A minibinder for a Brachyspira protein, mutant by mutant

Let's begin with a histidine. It sits on a helix of our target, the nucleotide modification associated domain-containing protein from Brachyspira pilosicoli, with leucines beside it and an arginine one turn along. Its ring offers a partner both a flat face to lie against and nitrogens for hydrogen bonding.

Here is the target: MMNKEQEIKEWFEKNNEAMIINAFELNKNFFNIKENYLLLLHLIDRLSCENIDIDLMRYICLAFLVYKDKYLSTIYGGSCEELKGTLIKKNRDYGSSFDKSVNKFGWIYVAIELDKKKNRLHSLLKNKEKPNYESIEDTLLDIAGYCVLSLIYLENKELK

And here is the starting binder, 63 residues long: MKKIDYESPKLTENILPALVGMAIEIGEEKGFSQKEIDEIVKKVRKAGRINILDAKKIVESLL

A model of the two together, with the target as the first chain:
């Protein structure tokens, strides 16, 4: 069994370029309106009501990173590198609790956590006069982070 | 990570229900009747079976 921090680093080494390319294509094709966050929130509901799907997890991850880059941040692609750092820091703070929770509860654990983050994001985005951009950005990264951890889990399928 | 195929039927199967959910939420926020929302949903689904971007355009028009 590989160290979780090393798993995260290796995943990003393999996937970072593809994530940037896919994010560019996603920005061109599906997320070019200012209200894209409503679509993103309903994509999470798709997970909460349906089976977990690798392609949907990839899509959600990229969609939230593109949204953060395009509409809340200034640097295209910067959110992907920031996500890597965030995941490493959280793994050091909390250990490998994601894998344990998926092993114990199944994918409903991820659906519940994403639903909580969705509701928080929806609430934060309603404050249009003085948006809490730091909390919005953190929540966007949390959602993408759960997606990446799910993708790593599926690739490794290490249940013991 | 594989390159995402934005024209794949599998990806459309996931995005189309999200667009329907978005249309319902917007319709409810704007005070549309259930009948009006049902007609919008019907149009979104019909368009999305052919071209997901047309479904997205219908939902965008509600904004």
């Amino acid at each position: 069994m590989m160290n979780k921090e090393q798993e995260i680093k290796e995943w990003f080494e393999k996937n970072n370029e593809a994530m940037i390319i896919n994010a560019f294509e996603l920005n061109k094709n599906f997320f070019n309106i200012k209200e894209n966050y409503l679509l993103l929130l309903h994509l999470i509901d798709r997970l909460s009501c349906e089976n977990i799907d690798i392609d949907l997890m990839r899509y959600i991850c990229l969609a939230f990173l593109v949204y953060k880059d395009k509409y809340l941040s200034t640097i295209y692609g910067g959110s992907c590198e920031e996500l890597k750092g965030t995941l490493i820091k959280k793994n050091r703070d909390y250990g490998s609790s994601f894998d344990k929770s998926v092993n114990k509860f199944g994918w409903i654990y991820v659906a519940i956590e994403l639903d909580k983050k969705k509701n928080r994001l929806h609430s934060l985005l309603k404050n249009k006069e003085k948006p809490n951009y730091e909390s919005i950005e953190d929540t966007l990264l949390d959602i993408a982070g759960y997606c990446v951890l799910s993708l790593i889990y599926l690739e490794n399928k290490e249940l013991k | 990570m594989k390159k995402i195929d934005y024209e794949s039927p599998k990806l459309t199967e996931n995005i189309l229900p999200a667009l329907v959910g978005m249309a319902i939420e917007i319709g409810e926020e704007k005070g549309f009747s259930q009948k009006e929302i049902d007609e919008i949903v019907k149009k979104v689904r019909k368009a999305g079976r052919i071209n997901i971007l047309d479904a997205k355009k219908i939902v965008e028009s509600l904004l």

Every structure and binding effect I describe is computed, and none is measured.

That histidine is the target's H42. The binder's first helix runs past it, its N-terminal loop stretches along the target's N15 and N22, and its third helix meets the target's F30. We compare each mutant with the best design so far, which I call the template.

With L53E, predicted binding comes out about equal to that of the starting design. In the binder's third helix, L53 rests against the target's F30, whereas the glutamate only grazes the target's N29. Giving up this hydrophobic contact seems to cost little, so I infer that it is peripheral. We keep the original template.

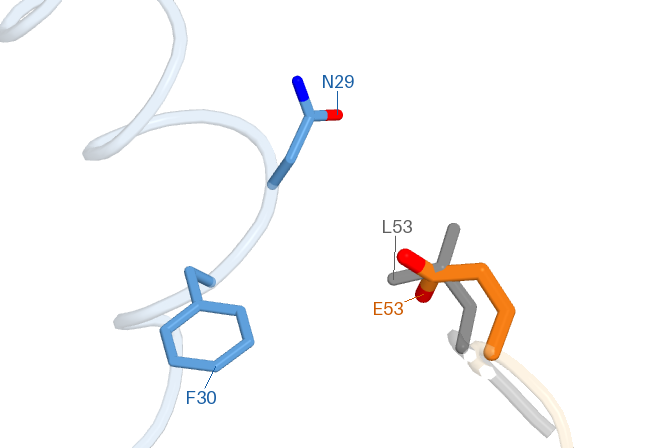
L53E beside target N29 and F30, with the old side chain in gray, the new one in orange and the target's residues in blue. Each close-up shows one of several predicted models, with close polar atoms joined by dashes; the discussion ignores those that don't recur across predictions.

Introducing Y6F/G21A into the binder raises its predicted affinity for the target. In the N-terminal loop, phenylalanine loses the tyrosine's hydrogen bonds to the target backbone at N22 and L26, but its ring stays among the target's E25, L26, F30 and Y59. In the first helix, the glycine's backbone hydrogen bond to target H42 gives way to alanine packing against that residue, and binder M1 also picks up target A18. Alanine generally steadies a helix, and phenylalanine avoids burying a hydroxyl, so either could be helping. Both go into the new template.

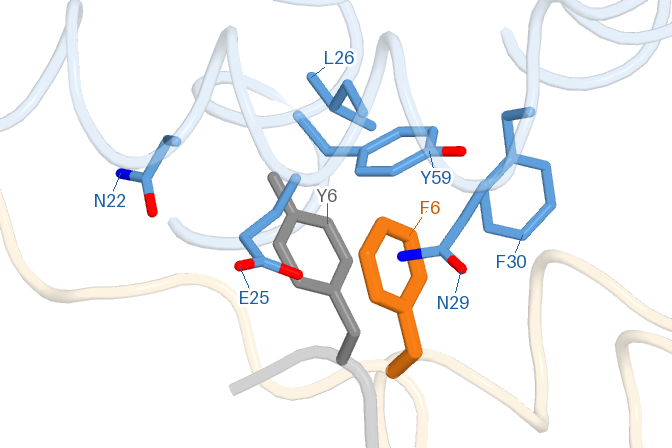
Y6F among target N22, E25, L26, F30 and Y59.

A21Y on the binder: computed binding is down against the template. The tyrosine lies against target H42, as the alanine does, and finds no new partner, while binder L53 loses touch with target N29. My reading is that the helices pass too closely here for a large ring to sit comfortably. Alanine stays.

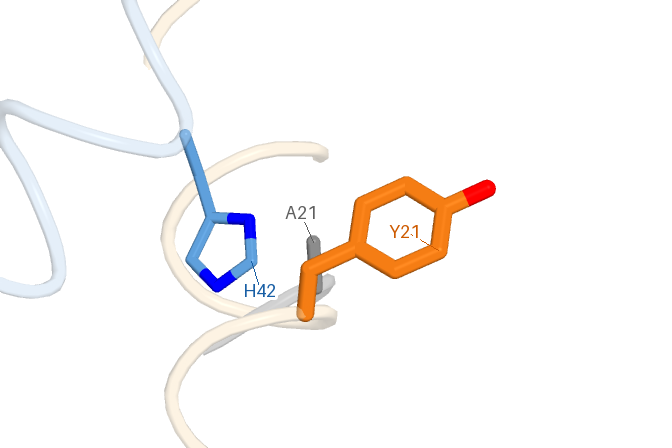
A21Y next to target H42.

Here is the call for I4S/L53M: predicted binding is flat. The loop's I4 touches the target's N22 and Y59 and makes a backbone hydrogen bond to N22, but serine holds no lasting contact. Binder K2 also loses its bond to N22, and binder F6 parts from target E25. Methionine at 53 meets target N29 and F30, just like leucine. The contacts don't explain why those losses cost so little, and we carry neither mutation forward.

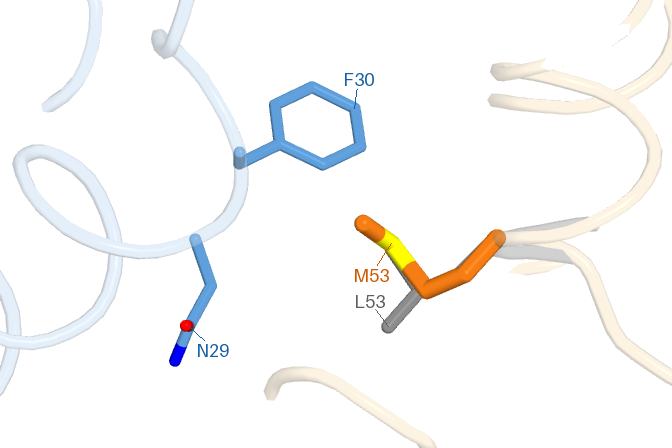
L53M beside target N29 and F30.

With N14H, modelled binding comes out stronger than for the template. This first-helix asparagine leans on the target's R46 and L56 and hydrogen bonds to R46. Histidine keeps all of that and adds a hydrogen bond to target D53. Its ring can accept at one nitrogen and donate at the other, which plausibly suits a spot between an arginine and an aspartate. This mutant becomes the template.

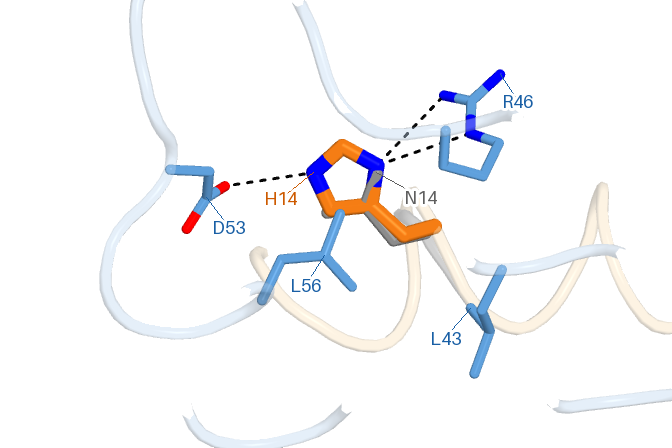
N14H among target L43, R46, D53 and L56.

Introducing K56R raises the binder's computed affinity. Both side chains reach from the third helix to lie on target F30, but the hydrogen bond moves from the backbone of F30 to that of target N29. Elsewhere, binder I4, L11 and E60 gain contact with target Y59, L56 and N36, respectively, while binder I26 leaves target L38 and binder L53 leaves F30. Arginine's flat, hydrogen-rich tip suits aromatic rings and backbone carbonyls, and it may help seat the whole binder. We add it to the template.

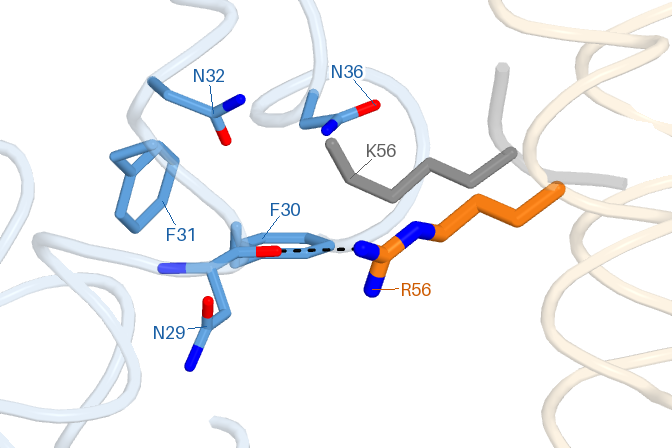
K56R near target N29, F30, F31, N32 and N36.

E25H on the binder: predicted binding is far below the template's. The binder's glutamate, late in the first helix, hydrogen bonds to the target's H42 and H122. A histidine in its place merely brushes those residues and target L38. A carboxylate is a natural acceptor for histidine donors, and losing that bridge is the likely cause. Binder E60 also slips from target N36. We keep the glutamate.

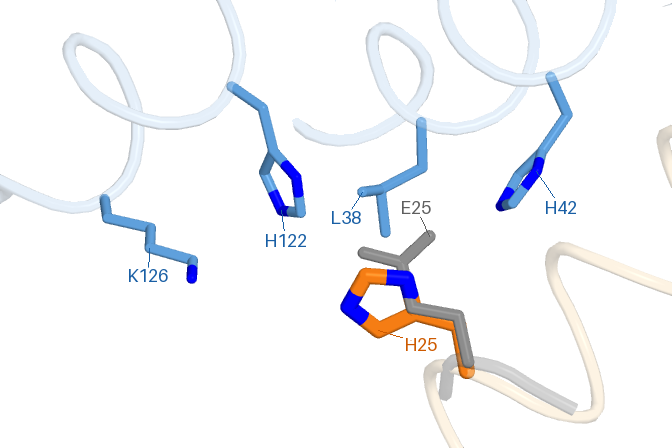
E25H facing target L38, H42, H122 and K126.

The call for L11W is that computed binding is sharply down. Early in the first helix, leucine touches target L56, and tryptophan spreads across target D55, L56 and Y59. Other contacts appear too, including a salt bridge from binder K10 to D55 and a backbone hydrogen bond from binder E13 to target R46. But notice that binder H14 loses its hold on R46, and binder E60 leaves target N36. The bulky ring may push its neighbours into a poorer arrangement, so leucine stays.

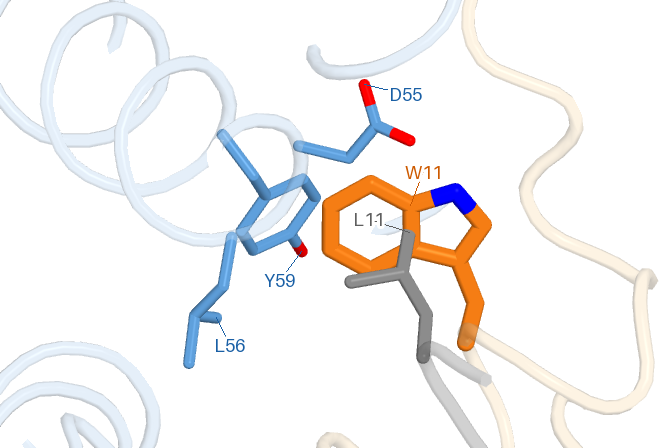
L11W against target D55, L56 and Y59.

With L19I, predicted binding comes out much weaker than for the template. This first-helix leucine sits against target L39, which isoleucine hardly reaches. Binder I15, I26 and R56 gain contacts and binder E60 loses target N36. The two side chains are the same size, so I suspect shape: isoleucine branches next to the backbone and puts less bulk out where L39 is. The template is unchanged.

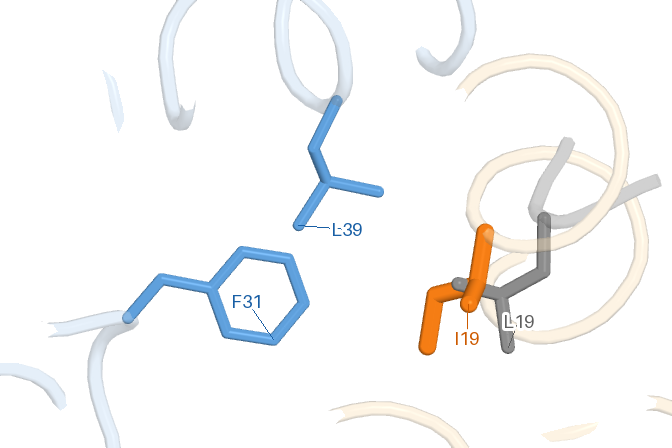
L19I near target F31 and L39.

Introducing H14I/A21N greatly lowers the modelled affinity. Isoleucine at 14 contacts target D55 and L56 and bonds to target R46 through its backbone, but its side chain cannot bridge R46 and D53. Asparagine at 21 still meets target H42, while binder E25, a turn away, loses its hydrogen bond to target H122. Both polar patches are disturbed, and we can't divide the blame between the mutations. Neither is kept.

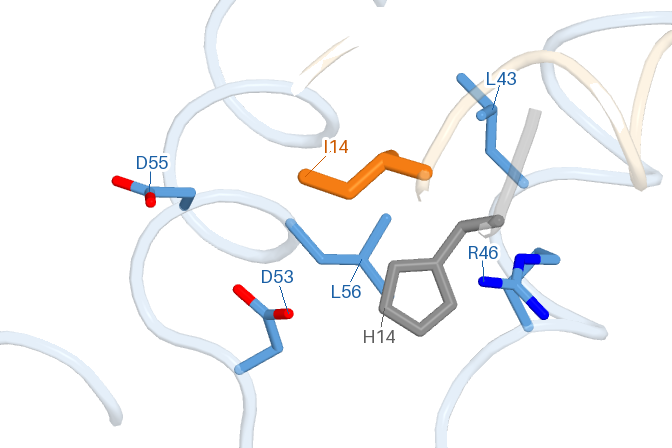
H14I among target L43, R46, D53, D55 and L56.

F6W/H14N on the binder: expected binding falls well below the template's. In the loop, tryptophan keeps target L26 and Y59 and trades target E25 for F30, while binder I4 comes off Y59. The restored asparagine hydrogen bonds to target D53 but not R46. We have already seen histidine outdo asparagine here, so the reversal probably accounts for some of the drop, and the tryptophan's share is unknown. We stay with the template.

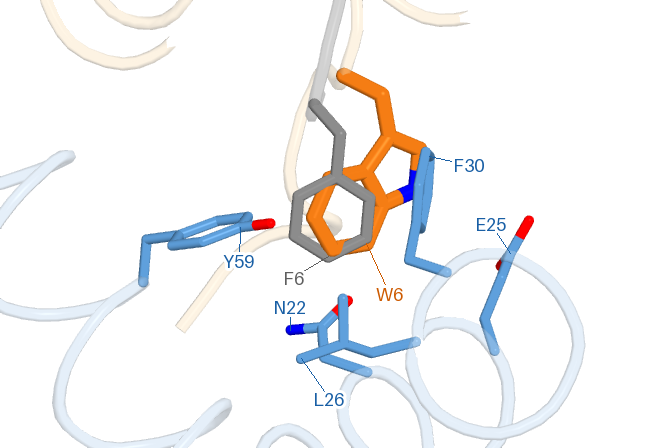
F6W among target N22, E25, L26, F30 and Y59.

Here is the call for A18L: predicted binding is down, by a wide margin. The alanine, in the middle of the first helix, tucks against the target's H42 and L43. With leucine, the binder cannot be placed reliably, so there are no new contacts to discuss. The simplest inference is that this space holds a methyl group and little more. Alanine remains.

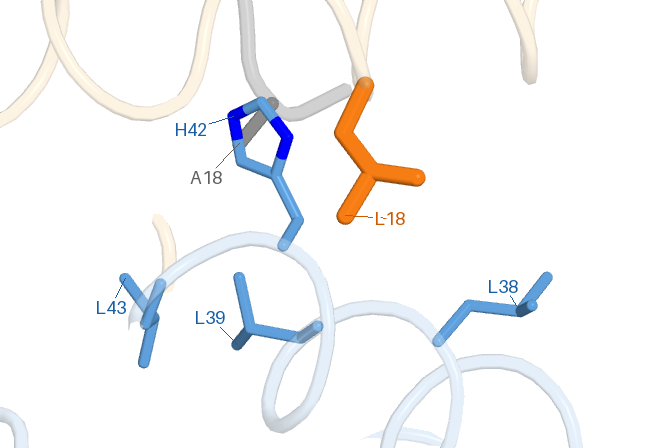
A18L facing target L38, L39, H42 and L43.

With E25D, computed binding comes out weaker than for the template. Aspartate retains the charge and the hydrogen bond to target H42, but the bond to target H122 is gone. It is one methylene shorter than glutamate, which suggests that reach matters here as well as charge. We hold on to glutamate.

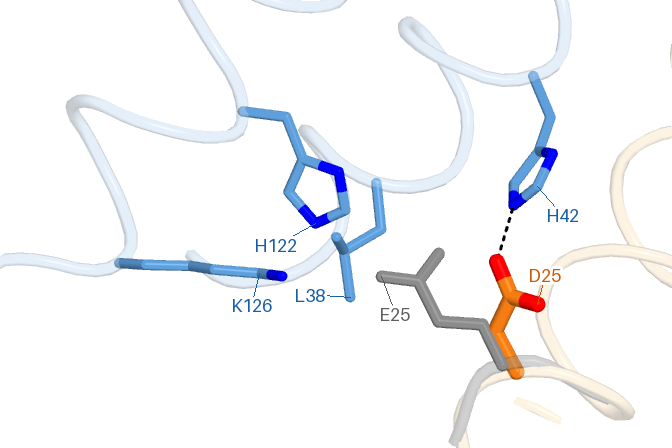
E25D facing target L38, H42, H122 and K126.

Introducing P17R into the binder lowers its predicted affinity. The first-helix proline gives target R46 a compact, uncharged surface to lie on. Arginine touches R46 too, but brings its own positive charge close by. Repulsion is the likely problem, although removing a proline may also reshape the helix. Proline stays.

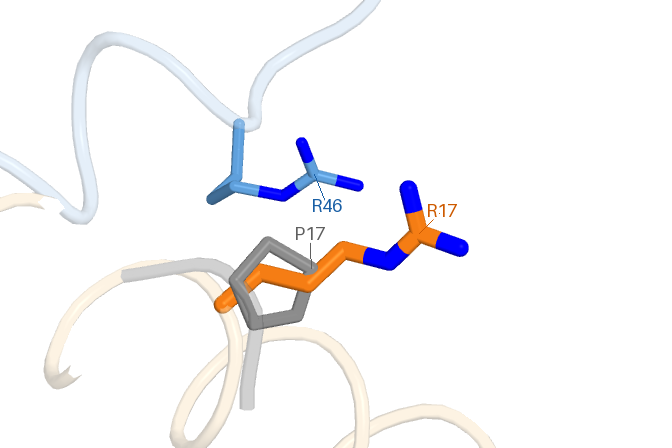
P17R next to target R46.

K10N/E25L on the binder: modelled binding is down steeply. In the template, K10 contacts target D53 from the start of the first helix, and binder E25 links the target's H42 and H122. The mutant has no trustworthy position on the target. Leucine's side chain cannot hydrogen bond, so the other results at 25 make it my main suspect, but K10N may contribute. We take neither.

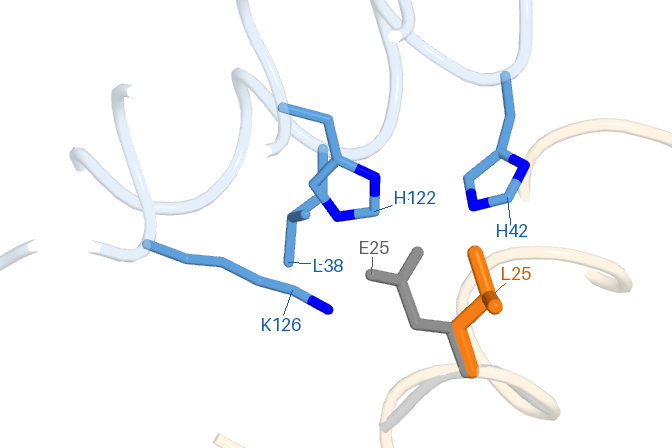
E25L, laid onto the earlier design's pose, beside target L38, H42, H122 and K126.

For K3S, the call is that predicted binding is down. Lysine and serine alike only skim target N22 from the N-terminal loop. Binder E60 loses target N36, but that happens in many unrelated mutants, and the contacts offer no clear explanation. We keep the lysine.

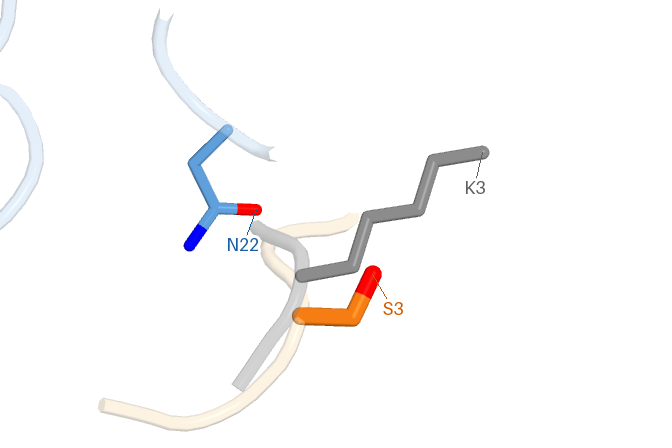
K3S near target N22.

The best design overall therefore carries Y6F/N14H/G21A/K56R. It is predicted to bind far better than the starting design, and its interface is modelled with confidence.

Here is its sequence: MKKIDFESPKLTEHILPALVAMAIEIGEEKGFSQKEIDEIVKKVRKAGRINILDARKIVESLL

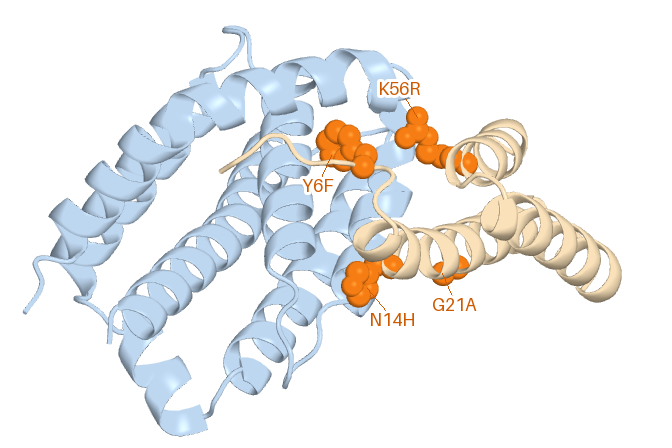
The whole final complex, with the target in pale blue, the binder in pale orange and the side chains that differ from the start as orange spheres.

So what does this target want? The predictions favor a first helix with polar side chains that bridge target residues: glutamate at 25 between H42 and H122, and histidine at 14 between R46 and D53. Between those positions they favor a close fit, with proline at 17 against target R46, alanines at 18 and 21 against target H42, and leucine at 19 against target L39. Nearer the start of the helix, leucine at 11 is preferred to tryptophan beside target L56.

Around that helix, the predictions favor arginine at binder position 56, by the target's N29 and F30, and retaining lysine at 3. Phenylalanine at 6 suits the target's L26 and Y59, though its benefit cannot be separated from that of alanine at 21. Binder position 53 appears tolerant. For predicted affinity, the things to avoid are extra bulk at 11, 18 or 21, branching close to the backbone at 19, positive charge at 17, and a side chain at 25 that cannot hydrogen bond to both of the target's histidines.